Side-chain swaps in a minibinder against an HPt domain

The surface covered by this binder consisted of two helical stretches and an adjoining loop, with hydrophobic side chains lying among small and polar ones. It belonged to an HPt domain-containing protein from Alphaproteobacteria.

The target sequence: MPALESPLDLSAIKASYMVSLREDLSALEGLQSEVDFGFAEDRTYEELRRIAHVQAGNAATFGFSALGDVARAVDIDLSDKNRASEALLALLAAWREQLQRACQTY

The starting minibinder, 67 residues long: MRVREFDELVDELGQMVLDEARPDAPKERVADRLMSFANFLAKFIDSPDLIERLYARFRELLQEVLQ

In silico complex, binder last:
């Protein structure tokens, strides 16, 4: 295997980003279950927002603009308070769909 | 790796953010994306000197975006 001569390699960076998205999908599925079954805590919503905030910042750069847009909507929705609502539940469903699509593309 | 090659690569990576931005995107939003990407890239760098150089190059891009 040829050695990488640079700490920054575009294909490795893209691959690492995709690994992070697959980890995010697994995490989102668990966190959404907590919301769905009524045992979400402040920490549940804080972690959802943290994941959404990072994706809102980076997803479009890697070619996933739709994912970035929905992640930003989740980040904004959770900026005021930690709560379950019909609006949040719809945003989480849309977010999971876009994240699944991004992960399946690669 | 030579410093010149590092600078050129970092500038190319920073340009990825600008190339994906819409022409009408708010400058603050583009600036946030630049800093988010720099934070992501820093994870791949072991040298504190190179990390500082990464952020210095991205701050220059940030200044150009915000003008």
């Amino acid at each position: 295997m040829p050695a990488l001569e640079s700490p920054l390699d575009l294909s490795a960076i893209k691959a690492s980003y995709m690994v992070s998205l697959r980890e995010d999908l697994s995490a989102l599925e668990g966190l959404q279950s907590e919301v769905d079954f009524g045992f979400a805590e402040d920490r549940t919503y804080e972690e959802l927002r943290r994941i959404a905030h990072v994706q809102a910042g980076n997803a479009a750069t890697f070619g996933f603009s739709a994912l970035g847009d929905v992640a930003r909507a989740v980040d904004i929705d959770l900026s005021d308070k930690n709560r379950a609502s019909e609006a949040l539940l719809a945003l989480l469903a849309a977010w999971r769909e876009q994240l699944q699509r991004a992960c399946q593309t690669y | 790796m030579r410093v010149r090659e590092f600078d050129e690569l970092v500038d190319e990576l920073g340009q990825m953010v600008l190339d994906e931005a819409r022409p009408d995107a708010p400058k603050e939003r583009v600036a946030d994306r630049l800093m988010s990407f720099a934070n992501f890239l820093a994870k791949f760098i072991d040298s504190p000197d190179l990390i500082e150089r990464l952020y210095a190059r991205f701050r220059e891009l940030l200044q150009e975006v915000l003008q």

Every structure and outcome here came from computation, and nothing was measured. The binder presented its first two helices to the target, and each step altered the best design so far, the current lead.

Step 1. We began with F37Q, in binder helix 2, where phenylalanine lay against target T61 and F62 and had a backbone hydrogen bond with target N58. The modelled interface deteriorated. No reliable pose emerged, perhaps because a polar amide was a poor partner for those methyl and aromatic surfaces.

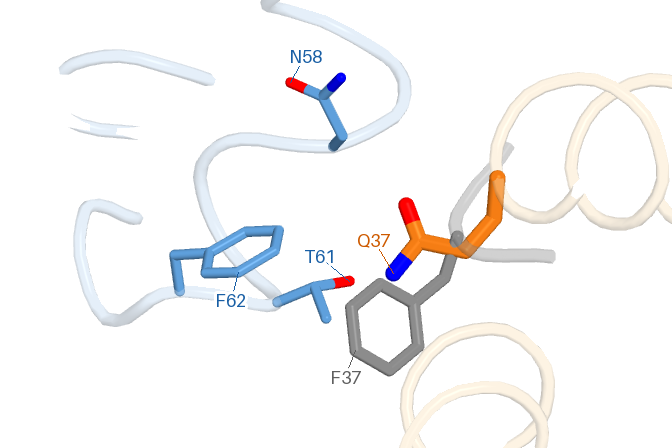
F37Q beside target N58, T61 and F62, with the old side chain gray, the new one orange and target residues blue. Throughout, dashed lines are the polar contacts of just the one model drawn; the text goes by what most predictions agree on, which may be fewer bonds.

Step 2. V17N and I45L came together: the helix 1 valine had grazed target T61, and the loop isoleucine had rested on target L8. The pair worsened the modelled interface. The binder's placement became uncertain, and neither swap could be blamed individually.

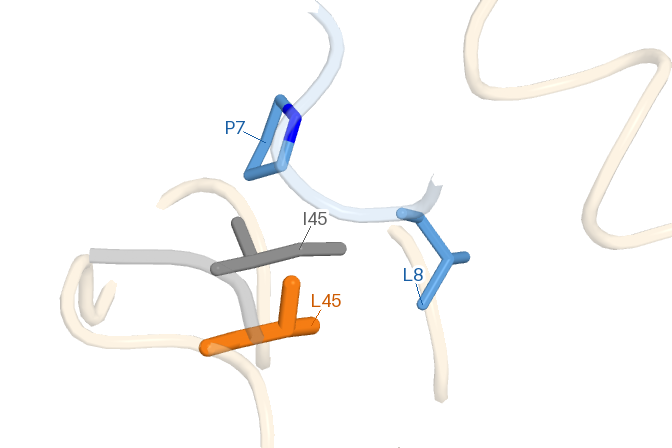
I45L near target P7 and L8.

Step 3. F37M returned to the phenylalanine facing target N58, T61 and F62. The modelled interface improved greatly, and this became the current lead. Methionine kept the same partners while packing shifted elsewhere: binder F6, L13 and I45 eased away from target L8, and binder M1, L9 and L13 met target L8, D9 and L10, respectively. A flexible but still hydrophobic side chain may have let the helices settle better.

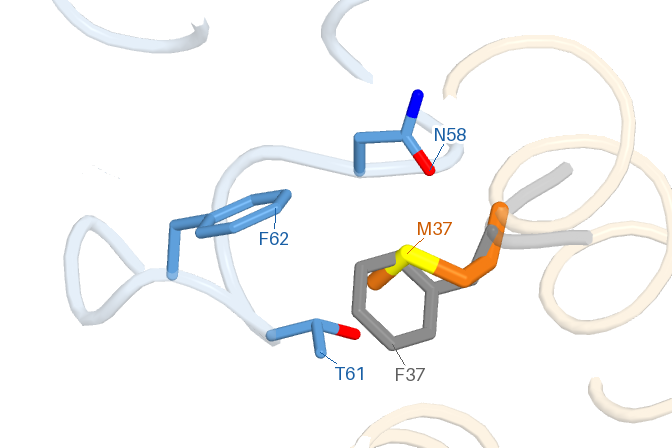
F37M with target N58, T61 and F62.

Step 4. In helix 1, L9M replaced a leucine touching target L8, D9 and L10, while E12A replaced a glutamate just brushing target L10. The modelled interface deteriorated. Alanine packed against target L10, but methionine kept only target L8, so lost coverage of the loop was a plausible cause, though the swaps were not separated.

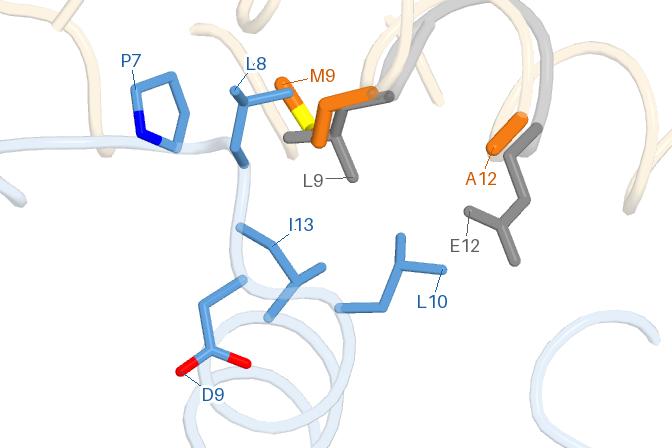
L9M and E12A along target L8, D9, L10 and I13.

Step 5. E20D shortened a helix 1 glutamate that lay on target A60 and T61 and hydrogen-bonded to target S65. The result was a poorer modelled interface. Aspartate kept the packing but lost that bond, although binder R33 gained one to target T61. Retaining a charge without its bonding partner may have been the cost.

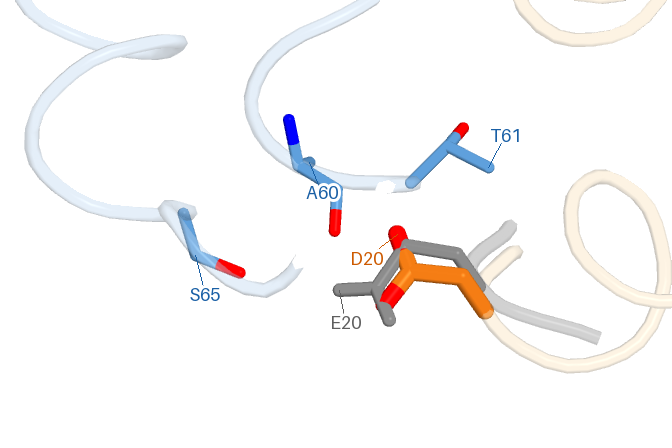
E20D beside target A60, T61 and S65.

Step 6. E20S removed that same glutamate, and F40M replaced a helix 2 ring resting on target S16, Y17 and F62. The modelled interface held level, so the current lead stayed. Serine only skimmed target A60 and T61, methionine touched target M1 and F62, and binder R29 gained a hydrogen bond to the backbone of target A56. Gains and losses may have cancelled.

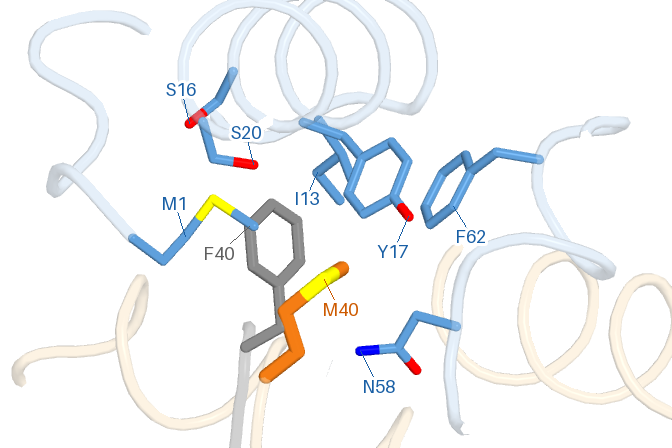
F40M among target M1, S16, Y17 and F62.

Step 7. M16R and V17I changed neighbours in helix 1, a methionine spanning target L10 and T61 and the valine at the fringe of target T61. The modelled interface deteriorated sharply. There was no trustworthy pose to inspect. Placing a charge against leucine seemed the likelier problem, but the isoleucine could have contributed.

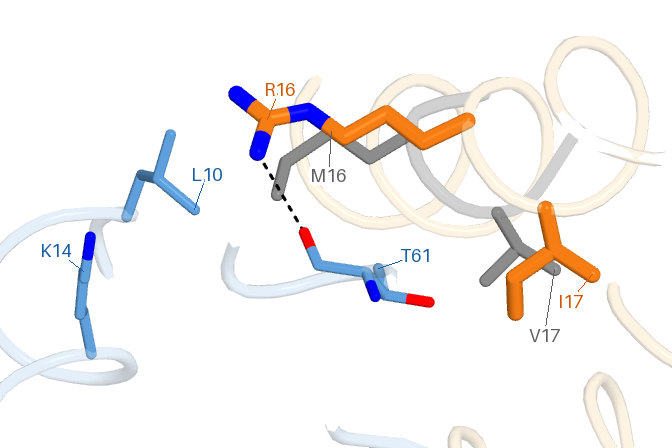
M16R and V17I near target L10, K14 and T61.

Step 8. M37H put histidine where methionine had met target N58, T61 and F62. The modelled interface became much worse, and the binder could not be placed with confidence. Taken with glutamine, this suggested that the site disfavored polar side chains, even aromatic ones.

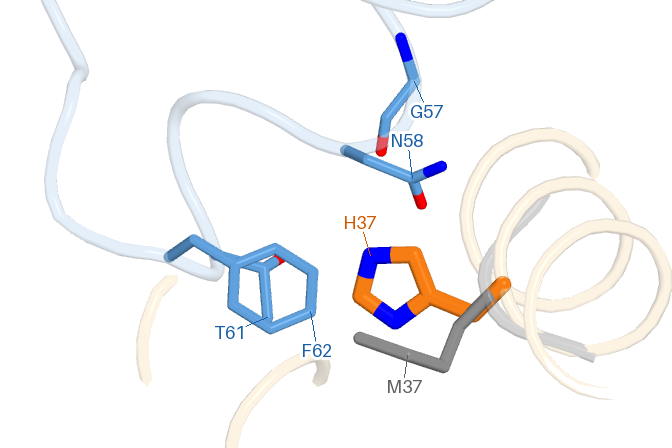
M37H laid onto the earlier design's pose, with target G57, N58, T61 and F62.

Step 9. L9Y exchanged the leucine lying along target L8, D9 and L10. A large deterioration of the modelled interface followed. No dependable arrangement was found; tyrosine's rigid, hydroxyl-tipped ring was possibly too bulky beside the target loop.

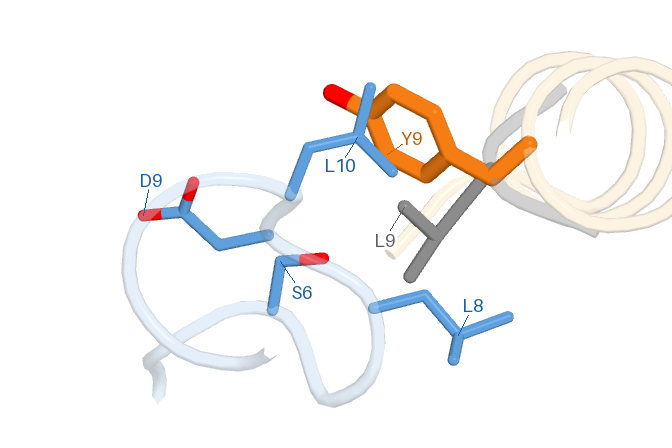
L9Y beside target S6, L8, D9 and L10.

Step 10. S36F and F40W enlarged two helix 2 residues. Serine had sat against target G57, with a backbone hydrogen bond to target N58, and phenylalanine against target S16, Y17 and F62. The modelled interface deteriorated badly. Binder F36 reached target H53 and V54, and W40 added target I13, but the hydrogen bond vanished and binder R33 left target G57. The combined bulk probably prevented a close approach.

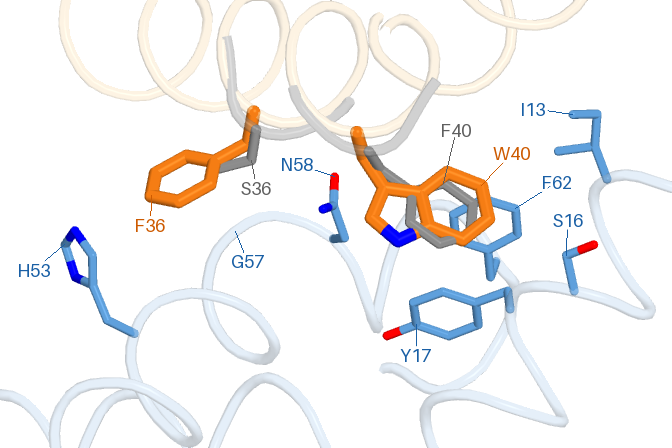
S36F and F40W with target I13, Y17, H53, G57, N58 and F62.

Step 11. V17S altered only the valine that grazed target T61. The modelled interface worsened markedly. Serine made the same glancing touch, so the contacts did not explain the result.

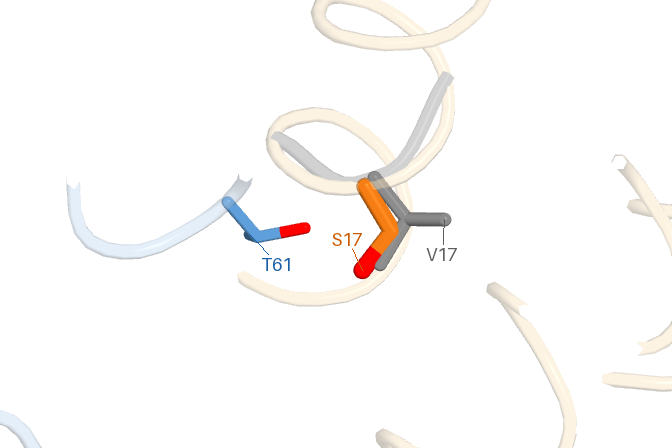
V17S next to target T61.

Step 12. F44L, at the end of helix 2, replaced a ring touching target M1, I13 and S16. The modelled interface improved, and the swap joined F37M in the current lead. Leucine traded target M1 for L8 and kept the other partners, while binder L9 gained target I13. The smaller, branched side chain presumably nested better between the target's loop and helix.

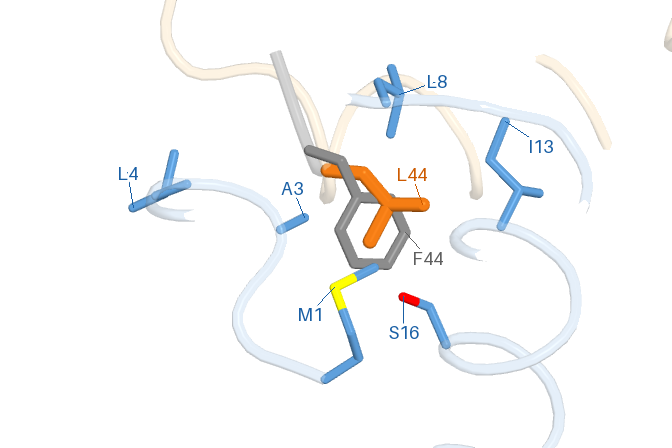
F44L among target M1, L8, I13 and S16.

Step 13. E20S was now paired with L62A. The glutamate had contacted target A60, T61 and S65, whereas the helix 3 leucine had no consistent target partner. Together they improved the modelled interface, and both entered the current lead. Serine hardly reached the target, but binder V17 now packed against target T61 and binder R33 hydrogen-bonded to it. A small, neutral residue may have let these neighbours close in, although neither swap was tested alone.

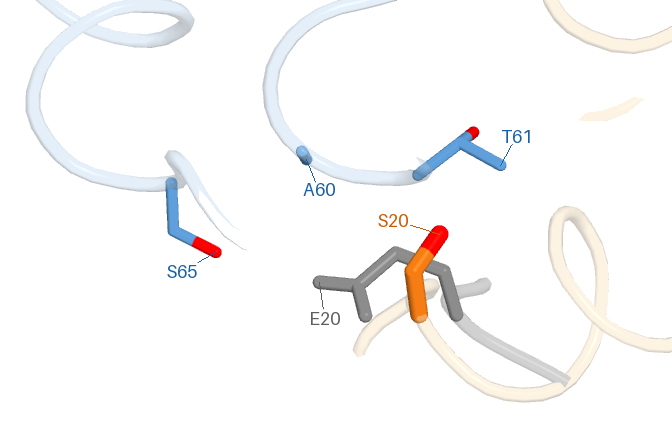
E20S beside target A60, T61 and S65.

Step 14. M16H replaced the methionine bridging target L10 and T61. The modelled interface deteriorated steeply. Histidine retained only target T61, and binder R33 lost its hydrogen bond there. A polar ring apparently could not stand in for methionine's flexible, hydrophobic reach.

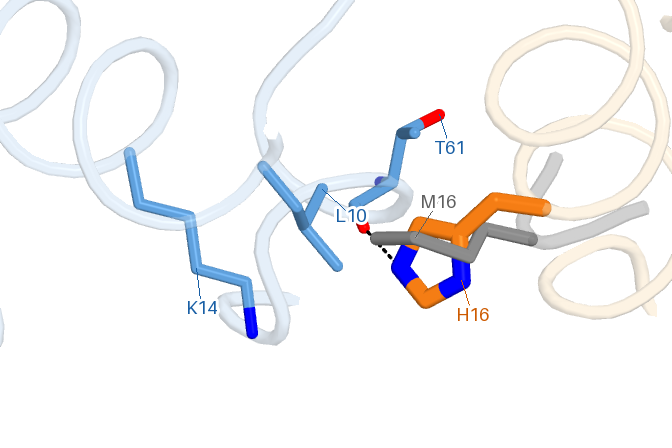
M16H near target L10, K14 and T61.

Step 15. M37H and L44Y changed the methionine on target N58, T61 and F62 and the leucine on target L8, I13 and S16. The modelled interface was far poorer, with no convincing pose. Histidine alone had done similar harm in step 8, so tyrosine's share remained unknown.

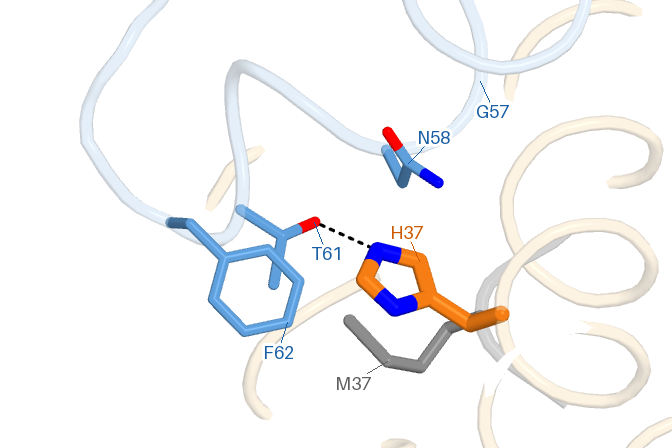
M37H with target G57, N58, T61 and F62.

Step 16. R29E reversed the charge of a helix 2 arginine that hydrogen-bonded to the backbone of target A56 and lay against the similarly charged target R72. The modelled interface was essentially unchanged, and the swap was not kept. Glutamate formed a salt bridge with target R72 but gave up the backbone bond, perhaps an even trade.

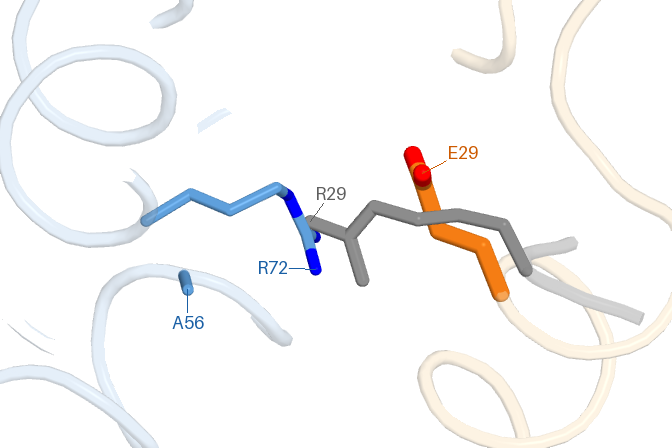
R29E beside target A56 and R72.

Step 17. D46K reversed a charge in a binder loop, where aspartate had made no lasting contact with the target. The modelled interface held steady, leaving the current lead in place. Binder L44 picked up target L4, but lysine found no regular partner, which probably explained why its charge mattered little.

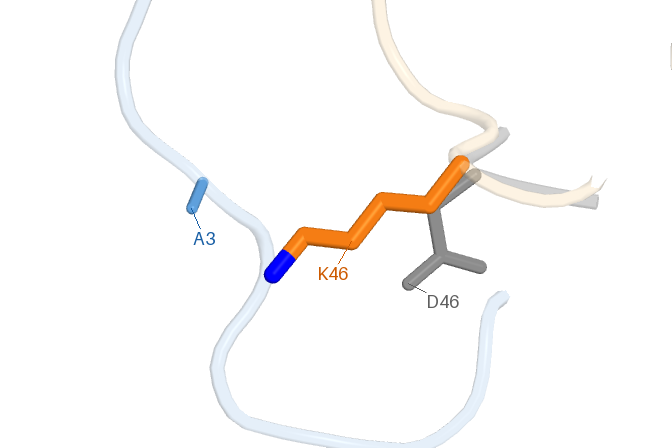
D46K with target A3.

Step 18. K43S in helix 2 and D46T in the following loop replaced residues that had not steadily engaged the target. The modelled interface stayed much the same, and neither was retained. Serine remained clear of the target and threonine merely brushed target E5, suggesting that both lay outside the important surface.

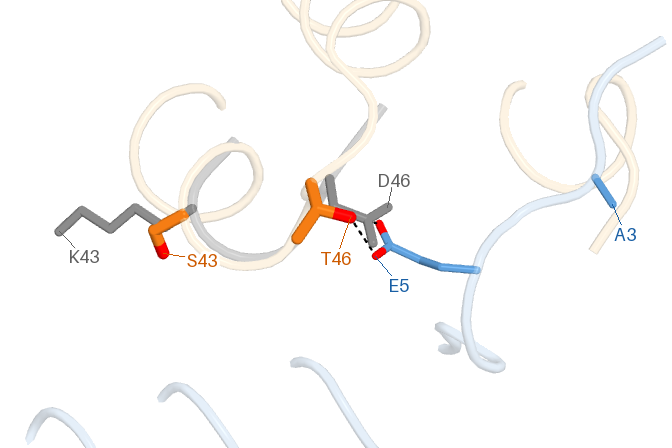
K43S and D46T with target A3 and E5.

The best design overall came from step 13 and carried E20S, F37M, F44L and L62A. Its interface was confidently predicted and ranked far above that of the start.

Its sequence: MRVREFDELVDELGQMVLDSARPDAPKERVADRLMSMANFLAKLIDSPDLIERLYARFRELAQEVLQ

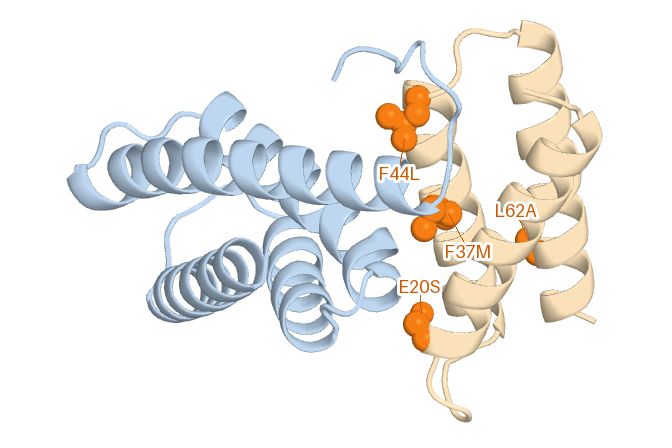
The whole final complex, with the target pale blue, the binder pale orange and side chains that differ from the start as orange spheres.

So what did this target want? The predictions favored hydrophobic side chains of moderate size across two binder helices. On helix 1, L9 and L13 covered the target from L8 to I13, and M16 bridged target L10 and T61. On helix 2, methionine at 37 suited target T61 and F62, and leucine at 44 suited target L8, I13 and S16, each better than phenylalanine. Between them, binder F40 covered target S16, Y17 and F62, and L41 rested on target I13.

Around that core, the favored design kept valine at 17 and small serines at 20 and 36, though the evidence for both serines came from paired swaps. Binder R33 hydrogen-bonded to target T61, while binder positions 29, 43 and 46 tolerated the charge changes tried. The predictions argued against polar side chains at binder positions 16, 17 and 37, tyrosine at 9, aspartate at 20, and enlarging 36 and 40 together.